An exposed arginine is the feature to look at first on this face of bacterial ketosteroid isomerase, an enzyme that shifts a double bond within steroid substrates. It sits on a strand, just after a small, flat alanine-alanine-glycine stretch, with the protein's first methionine close by. The binder was a nanobody of 122 residues. Every structure and every verdict below came from computation, and no experiment stands behind any of them.

Target sequence: MPIREDQVRNIFAALSSGQPEKFFEHVADNVNWLVLGTHPLAGEYKSKREFREATFAKLTPLFPNGLRLYTREVLVAGDRAAVELYANATAKSGLRFNNEYCWICRFAAGRIVDVRAYLDSALVQKLIDSSNQ
Starting binder: EVQLQASGGGFVQPGGSLRLSCAASGAIDSEGEIGWFRQAPGKEREFVSAISYGPSYTHYYADSVKGRFTISRDNSKNTVYLQMNSLRAEDTATYYCAWEVLRPGGGATTYWGQGTQVTVSS

A model of the two together, with the target as the first chain:
């Protein structure tokens, strides 16, 4: 089924408002989520639970004031969307985490079923390094 | 295995109305979307409307039918309806219903019904 830009923006607004549980209601349990790069969070995750445990669960404790992802732009074509996102948060280590993202999402049956997530690998590496010290 | 049966097509004058039905003969879970597509002779199949079958209820329409067509469902009958009002000659097509569901191993599968003919002519 084709998707619309306003549908995509509504789904992603949950991440901007600090309601990630509402965002993940729109993600298929068996999503294939590829986090690109060479940083420690990179990998191919074969379920929503696996992705959340490997990424959001490890990142959330590092941000005492929360980590929100804001939508910059949405491009739609058929059942796919390119979603540009950014963060603007300060980690408990003091690191300014102003990451930039592009998630290429595919939709089926009203859910996100595939994601290729591009991002600033160097900044993620810095975040992880600063947290291990 | 799910079988879809589309019905309710017919001949109608411009400005008239028809109601299409898409009945499923197998198990439909609370996941997925049922939609309508149409194909006129010599043209590619195009999207008409879709409705979610899960708790994240959504329904939407192609721009060409918005305001004239209404999609709805009756879960007790495993049936989706397309109410077509203010019909025009350009709505003449074979109408197909489709069920898009998530597969347990990832991705999605689409089941197609046989078409029902809608003809709008004076």
């Amino acid at each position: 089924m084709p998707i619309r830009e306003d549908q995509v923006r509504n789904i992603f607004a949950a991440l901007s408002s600090g309601q990630p549980e509402k965002f993940f209601e729109h993600v298929a349990d068996n999503v294939n989520w590829l986090v690109l790069g060479t940083h420690p969070l990179a990998g191919e995750y074969k379920s929503k639970r696996e992705f959340r445990e490997a990424t959001f669960a490890k990142l959330t404790p590092l941000f005492p004031n929360g980590l929100r992802l804001y939508t910059r732009e949405v491009l739609v074509a058929g059942d796919r969307a390119a979603v540009e996102l950014y963060a603007n948060a300060t980690a408990k280590s003091g690191l300014r985490f102003n990451n930039e993202y592009c998630w290429i999402c595919r939709f089926a049956a009203g859910r996100i079923v595939d994601v290729r997530a591009y991002l600033d690998s160097a900044l993620v590496q810095k975040l992880i390094d600063s947290s291990n010290q | 295995e799910v079988q879809l049966q589309a019905s309710g097509g017919g001949f109608v004058q411009p400005g008239g109305s028809l109601r299409l039905s898409c009945a499923a003969s197998g198990a439909i879970d609370s996941e997925g979307e049922i939609g309508w597509f149409r194909q006129a002779p010599g043209k590619e199949r195009e999207f008409v409307s879709a409705i979610s079958y899960g708790p994240s209820y959504t329904h939407y329409y192609a721009d060409s039918v918005k305001g004239r067509f209404t999609i709805s469902r009756d879960n007790s009958k495993n049936t989706v309806y397309l109410q077509m009002n203010s019909l025009r000659a350009e709505d003449t097509a074979t109408y197909y219903c489709a069920w898009e569901v998530l597969r347990p191993g990832g991705g999605a599968t689409t089941y197609w019904g046989q078409g029902t003919q809608v003809t709008v002519s004076s």

Both chains are numbered sequentially as shown, so the nanobody numbers follow no antibody scheme.

The arginine is the target's Arg111, and the small stretch is its Ala108, Ala109 and Gly110. In the starting model, the binder's Glu31, in CDR1, formed a salt bridge with Arg111. Glu100, in CDR3, hydrogen-bonded to the backbone of the target's Met1 and Ala109, and its neighbor Leu102 lay against Ala108, Ala109 and Arg111. Glu33, in CDR1, and the framework residue Phe37 both leaned on Met1.

The first mutant carried Ala108→Thr, in the binder's CDR3. The old alanine only grazed the target's own Ala108. The change likely disfavored complex formation, by a plain margin, and the starting design remained the running best. Thr108 still made no more than a glancing contact. Elsewhere, the binder's Ser56 gained a hydrogen bond to the target's Glu25, while Glu100 lost its contact with Ala108. Threonine's added hydroxyl perhaps suited this nonpolar spot poorly.

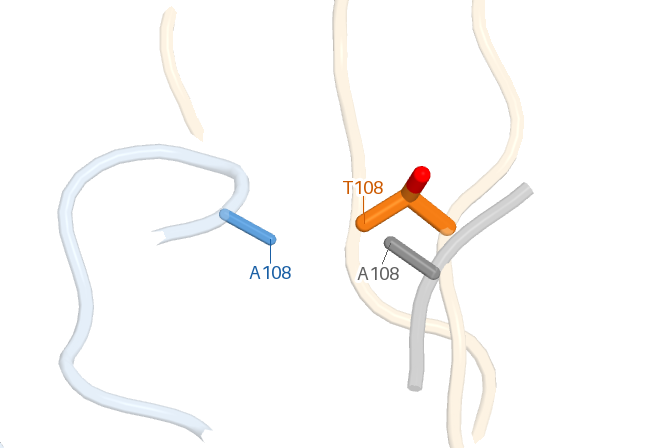
Close-up of Ala108→Thr in the binder, with the old side chain in gray, the new one in orange and the target's Ala108 in blue. In every panel, a dashed line is a polar contact in that particular model; the discussion ignores those that don't recur across predictions.

The next mutant joined Gly35→Pro, at the end of CDR1, with Glu100→Asn in CDR3. Gly35 brushed the target's Met1; Glu100 held the backbone of Met1 and Ala109 and also touched Ala108. With Gly35→Pro and Glu100→Asn, the predicted association seemed to deteriorate badly, so the running best stood. The model settled on no reliable placement, leaving no new contacts to read. Asparagine lacks glutamate's negative charge, which may have mattered, but the proline could equally have been at fault.

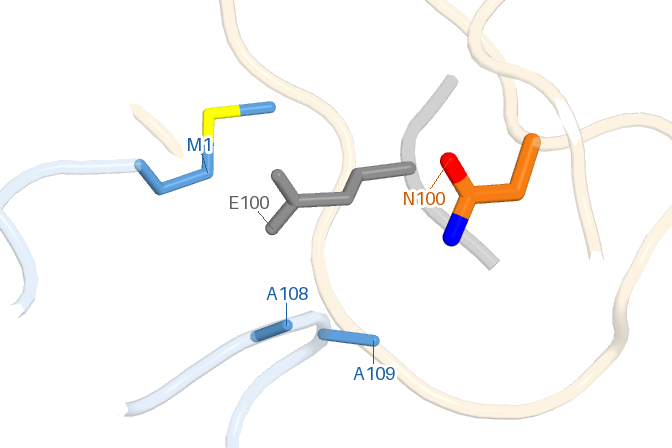
Close-up of Glu100→Asn in the binder, laid onto the earlier design's pose, with the target's Met1, Ala108 and Ala109.

Position 35 came up again with Gly35→Tyr alone, replacing the same glycine beside the target's Met1. Here's my read on Gly35→Tyr: probably a plain gain in affinity, as far as the model can say. It became the running best. Tyr35 lay against Met1, and the whole pose shifted. The binder's Glu33 picked up a hydrogen bond to the target's Gln7, Phe47 moved from Pro2 to Arg4, and the backbone of Tyr53 hydrogen-bonded to Arg111. The likely reason is size: an aromatic ring gave Met1 a nonpolar surface that glycine could not.

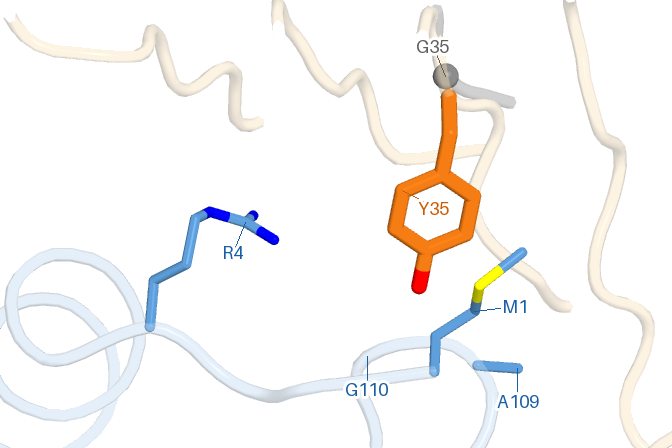
Close-up of Gly35→Tyr, with the old binder laid onto the new pose, and the target's Met1, Arg4, Ala109 and Gly110.

The following mutant paired Tyr53→Trp in CDR2 with Ala108→Leu in CDR3. Tyr53 reached the target's Arg111 through its backbone, and the binder's Ala108 skimmed the target's Ala108 and Ala109. The double mutant was predicted to lose affinity, plainly, and was not carried forward. Trp53 made no lasting contact. Leu108 did settle on the target's Ala108, but the binder's Leu102 lost its own hold there. The larger side chain may simply have displaced a good neighbor, though the two changes can't be separated.

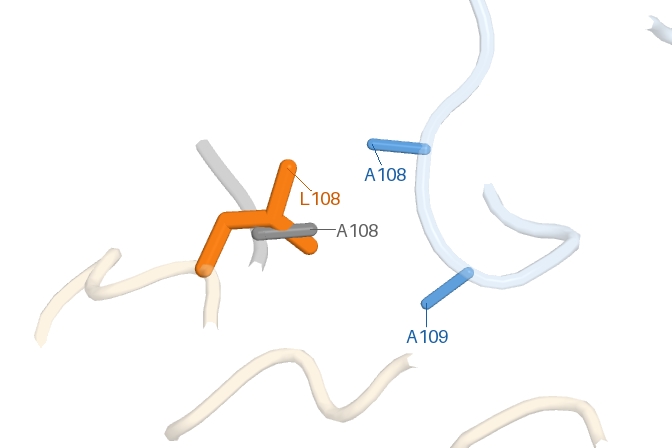
Close-up of Ala108→Leu in the binder, with the target's Ala108 and Ala109.

Glu33→Ile, in CDR1, was made alone. Glu33 hydrogen-bonded to the target's Gln7 and touched Ala109. Put simply, Glu33→Ile was predicted to make this binder stick to the target just as before, and the running best did not change. Ile33 kept the contact with Ala109 but gave up the bond to Gln7, while the binder's Ala108 came to rest on the target's Ala108. Isoleucine's nonpolar bulk may have offset the lost polar contact.

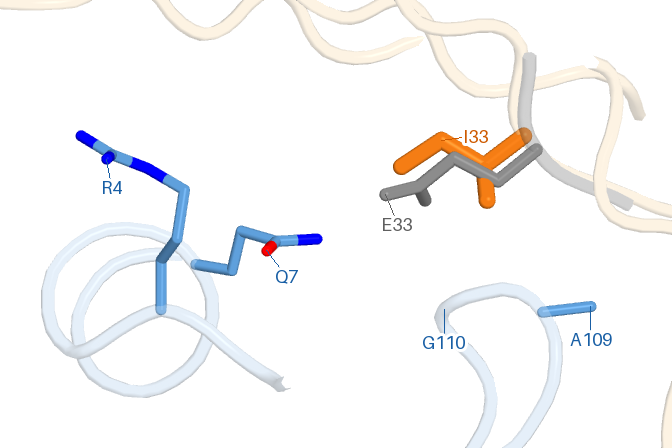
Close-up of Glu33→Ile in the binder, with the target's Arg4, Gln7, Ala109 and Gly110.

Ser56→Gly, in CDR2, removed a side chain that only skirted the target's Glu25 and His26. Ser56→Gly likely left complex formation unaffected, and the running best was kept. Gly56 had no lasting contact, and the backbone bond from the binder's Tyr53 to Arg111 disappeared as well. Such a small side chain, so loosely engaged, probably had little to lose.

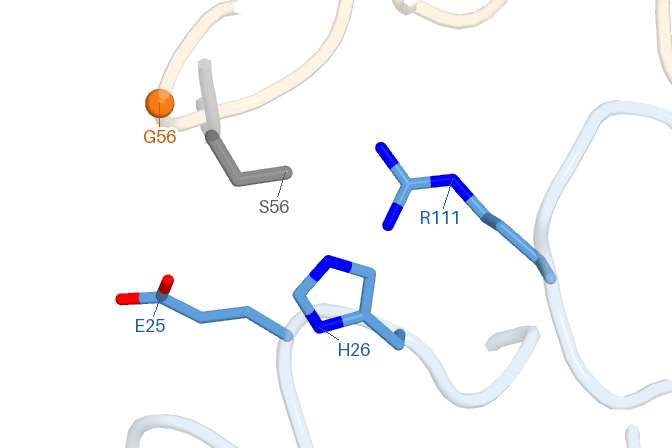
Close-up of Ser56→Gly in the binder, with the target's Glu25, His26 and Arg111.

Another mutant combined Gly54→Ser in CDR2 with Leu102→Val in CDR3. Gly54 came just within reach of the target's Arg111, while Leu102 covered Ala108, Ala109 and Arg111. With Gly54→Ser and Leu102→Val, the predicted association seemed to deteriorate plainly, and the running best stayed in place. Ser54 did no more than Gly54 had. Val102 kept Ala108 and found Val113, but lost Ala109 and Arg111, and Tyr53's backbone bond to Arg111 went too. Valine is shorter than leucine, which may explain the reduced cover, with the serine's share unknown.

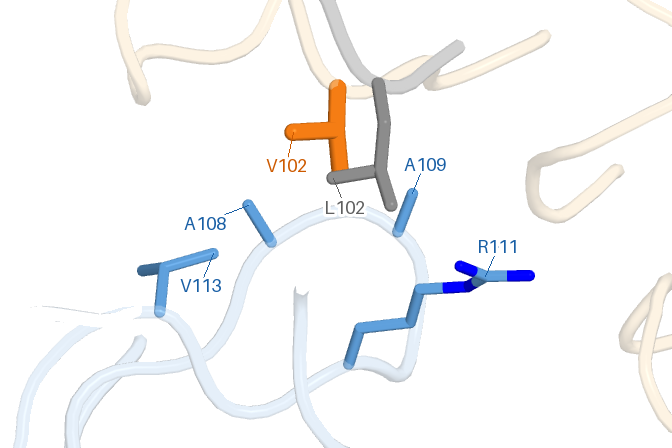
Close-up of Leu102→Val in the binder, with the target's Ala108, Ala109, Arg111 and Val113.

Gly32→Ser, in CDR1, was tried together with Glu100→Trp, in CDR3. Gly32 passed close to the target's Ala109 and Arg111; Glu100 touched Met1 and Ala109 and hydrogen-bonded to the backbone of Ala109. Here's my read on Gly32→Ser with Glu100→Trp: probably a large loss in affinity, by prediction. The running best was retained. Again the model gave no dependable placement. Tryptophan, like the asparagine tried earlier, lacks glutamate's charge, and it is much bulkier, but Ser32 remains a possible contributor.

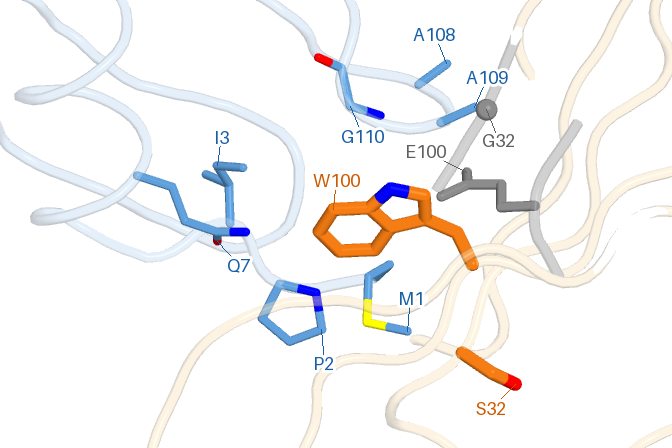
Close-up of Gly32→Ser and Glu100→Trp in the binder, with the target's Met1, Pro2, Ile3, Gln7, Ala108, Ala109 and Gly110.

Ala98→Ser, near the start of CDR3, changed a residue that only grazed the target's Met1. The Ala98→Ser variant was predicted to keep its affinity, and the running best went forward unchanged. Ser98 grazed Met1 in the same way. Around it, the binder's Thr58 gained a hydrogen bond to His26, Tyr60 traded Asp6 for Asn10, and Glu31 ended up near the target's Asp29, an unfavorable pairing of like charges. Those shifts may have roughly cancelled out.

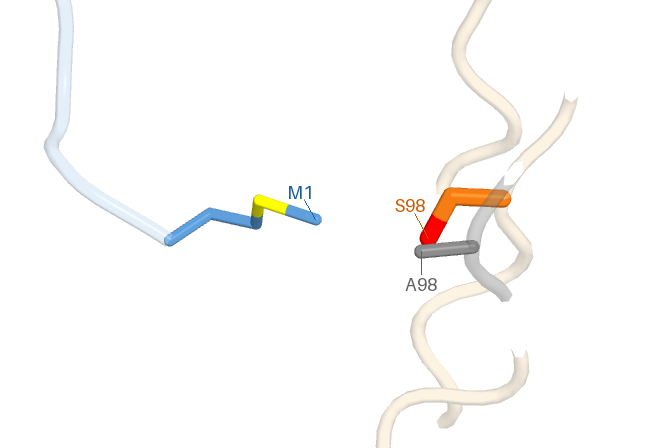
Close-up of Ala98→Ser in the binder, with the target's Met1.

The next pair was Glu31→Asp in CDR1 and Gly106→Asn in CDR3. Glu31 formed the salt bridge with the target's Arg111, and Gly106 lightly met Asn30. Put simply, this pair was predicted to make the binder stick to the target more tightly, by a plain step, and both changes entered the running best. Asp31 kept the salt bridge. The side chain of Asn106 hydrogen-bonded to Asn30 and to the backbone of Asn30 and Val113, and also rested on Val113. A polar amide where glycine had no side chain is the likelier source of the gain, but the two changes were never tested apart.

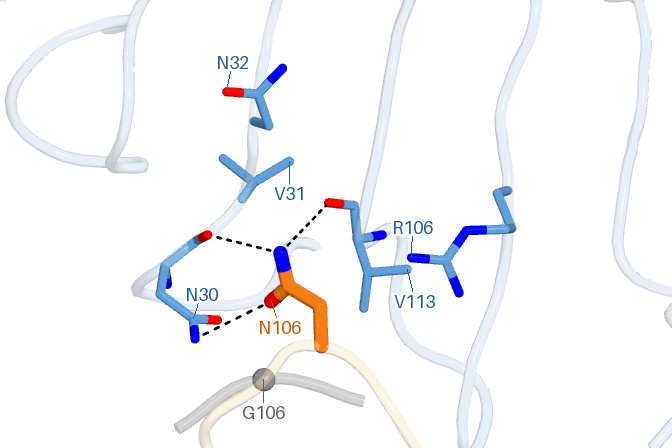
Close-up of Gly106→Asn in the binder, with the target's Asn30, Val31, Asn32, Arg106 and Val113.

Gly32→Ala then altered a CDR1 residue that had no lasting contact with the target in the running best. Gly32→Ala likely favored complex formation, again plainly, and was carried forward. Ala32 made no lasting contact either. The binder's Tyr53 gained His26 and a hydrogen bond to the backbone of Gly110, and Leu102 regained Ala109. In exchange, Asp31 lost its salt bridge to Arg111, and Glu100 and Asn106 each lost one backbone bond. These mixed contacts don't explain the improvement.

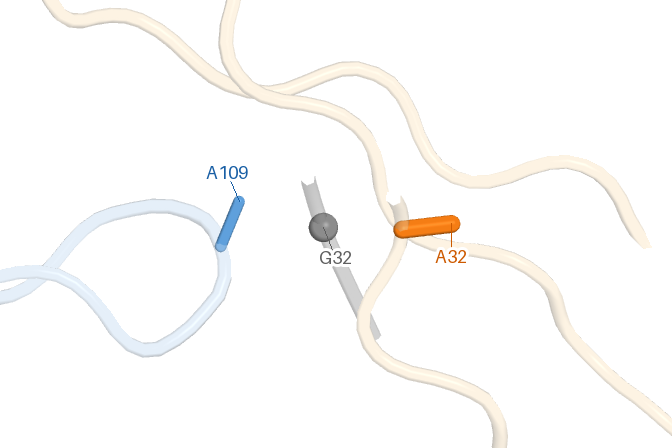
Close-up of Gly32→Ala in the binder, with the target's Ala109.

Tyr53→Asp, in CDR2, was made alone. By then Tyr53 hydrogen-bonded to the target's His26 and to the backbone of Gly110, and lay on His26, Gly110 and Arg111. With Tyr53→Asp, the predicted association seemed to hold, and the running best was left as it was. Asp53 touched Arg111 only through its backbone. Asp31 recovered its salt bridge to Arg111 and Glu33 met Ala109, while Leu102 let go of Arg111. The restored charge pairing may have made up for the lost ring.

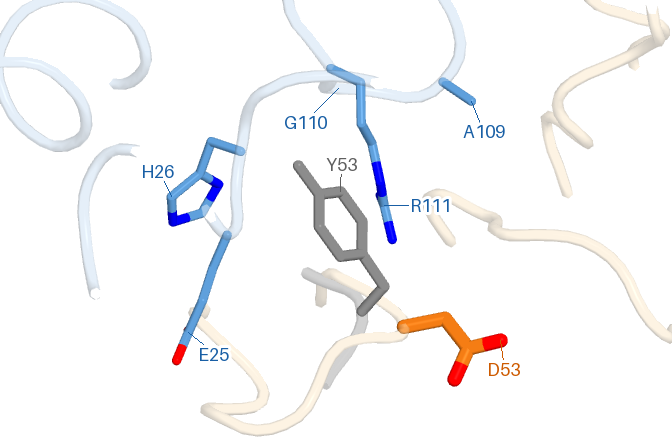
Close-up of Tyr53→Asp in the binder, with the target's Glu25, His26, Ala109, Gly110 and Arg111.

Leu102→Gly and Gly107→Tyr came together in CDR3. Leu102 covered the target's Ala108, Ala109 and Arg111, and Gly107 grazed Ala108. Here's my read on Leu102→Gly with Gly107→Tyr: probably a plain loss in affinity, on the computed evidence. The running best stood. Gly102 scarcely met Ala109, and Tyr107 only skimmed Arg106 and Ala108. Asp31's salt bridge returned, but Tyr53 lost His26. Glycine has no side chain to cover the alanines, a likely cause that the added tyrosine keeps from being certain.

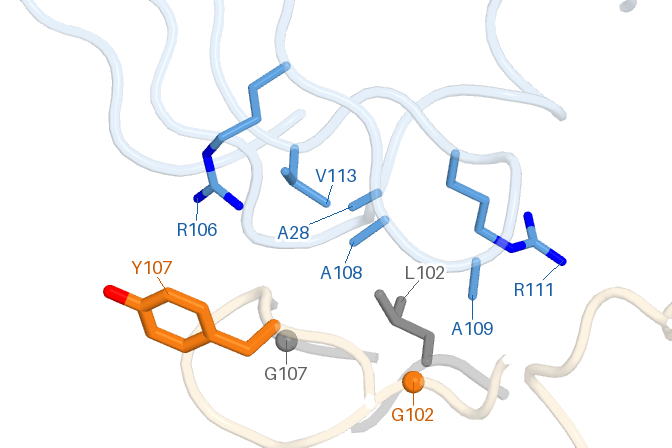
Close-up of Leu102→Gly and Gly107→Tyr in the binder, with the target's Ala28, Arg106, Ala108, Ala109, Arg111 and Val113.

Another double mutant joined Tyr53→Arg in CDR2 with Leu102→Ile in CDR3. Tyr53 engaged the target's His26, Gly110 and Arg111, and Leu102 lay on Ala108, Ala109 and Arg111. The double mutant was predicted to lose affinity heavily, and the running best was kept. No trustworthy placement emerged. A positive arginine near the target's Arg111 invites repulsion, which may be part of the story; the isoleucine's part is unknown.

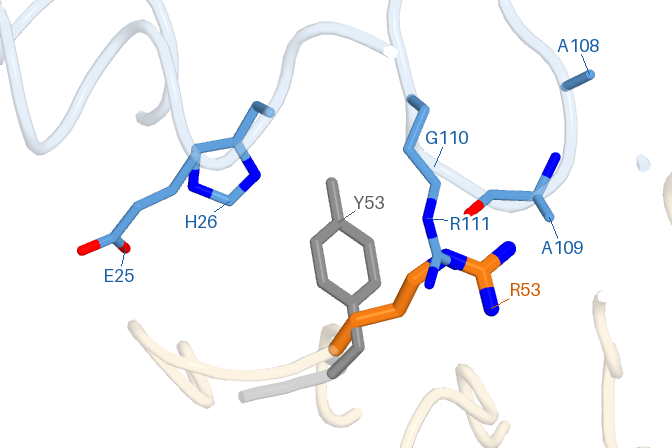
Close-up of Tyr53→Arg in the binder, laid onto the earlier design's pose, with the target's Glu25, His26, Ala108, Ala109, Gly110 and Arg111.

Ala98→Pro was paired with Asn106→Glu, both in CDR3. Ala98 grazed the target's Met1, and Asn106 held Asn30 by side chain and backbone while resting on Val113. Put simply, the pair was predicted to make this binder stick to the target less tightly, by a plain margin, and it was not adopted. Pro98 still grazed Met1, but Glu106 had no lasting contact. Tyr53 also lost His26 and Gly110, although Asp31 regained its salt bridge. Glutamate brings a negative charge in place of a neutral amide, which may not have suited this spot, with the proline's effect unresolved.

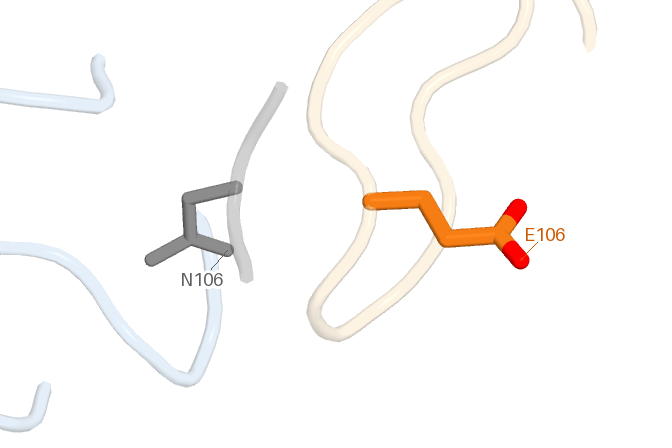
Close-up of Asn106→Glu in the binder, with the old binder laid onto the new pose and no target residue close enough to be drawn.

The overall best was therefore the mutant that added Gly32→Ala to Gly35→Tyr, Glu31→Asp and Gly106→Asn. It was predicted to be far better than the starting design, with a confidently modelled interface.

Best binder: EVQLQASGGGFVQPGGSLRLSCAASGAIDSDAEIYWFRQAPGKEREFVSAISYGPSYTHYYADSVKGRFTISRDNSKNTVYLQMNSLRAEDTATYYCAWEVLRPGNGATTYWGQGTQVTVSS

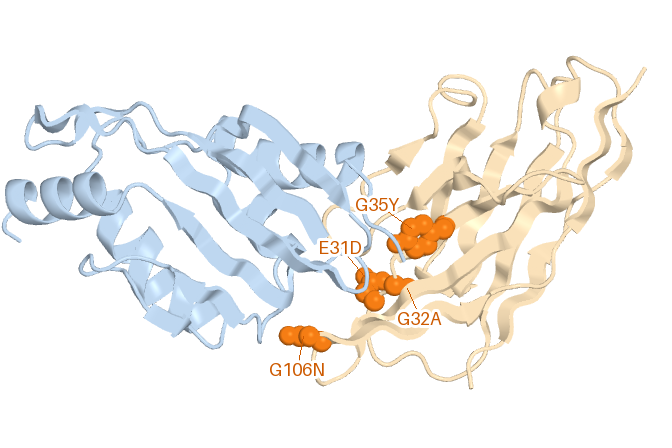
The whole complex, with the target in pale blue, the binder in pale orange and the side chains that differ from the start as orange spheres.

For the next binder to this site, the predictions favor an aromatic side chain at position 35 to cover the target's Met1; tyrosine earned that on its own. They favor keeping Glu100, whose acid group reached the backbone of Met1 and Ala109. Both replacements failed badly, though each had a companion change. Leu102 looks like the right nonpolar fit for Ala108, Ala109 and Arg111, since valine, glycine and isoleucine all came with losses, never alone. At 106, a neutral amide that can reach Asn30 and Val113 looked better than glycine or glutamate, again with companion changes in play.

An acid at 31 suits Arg111, but the best model held that arginine through Asp31's backbone, so the salt bridge doesn't appear essential. Alanine at 32 helped for reasons the contacts don't show. Position 53 tolerated tyrosine or aspartate, while arginine is best avoided beside Arg111. At 108, small and nonpolar is the safer choice: threonine lost ground alone, and leucine did so in a pair. Positions 33, 56 and 98 each accepted a single change with little predicted effect, so they offer room to vary, though proline at 98 remains in doubt.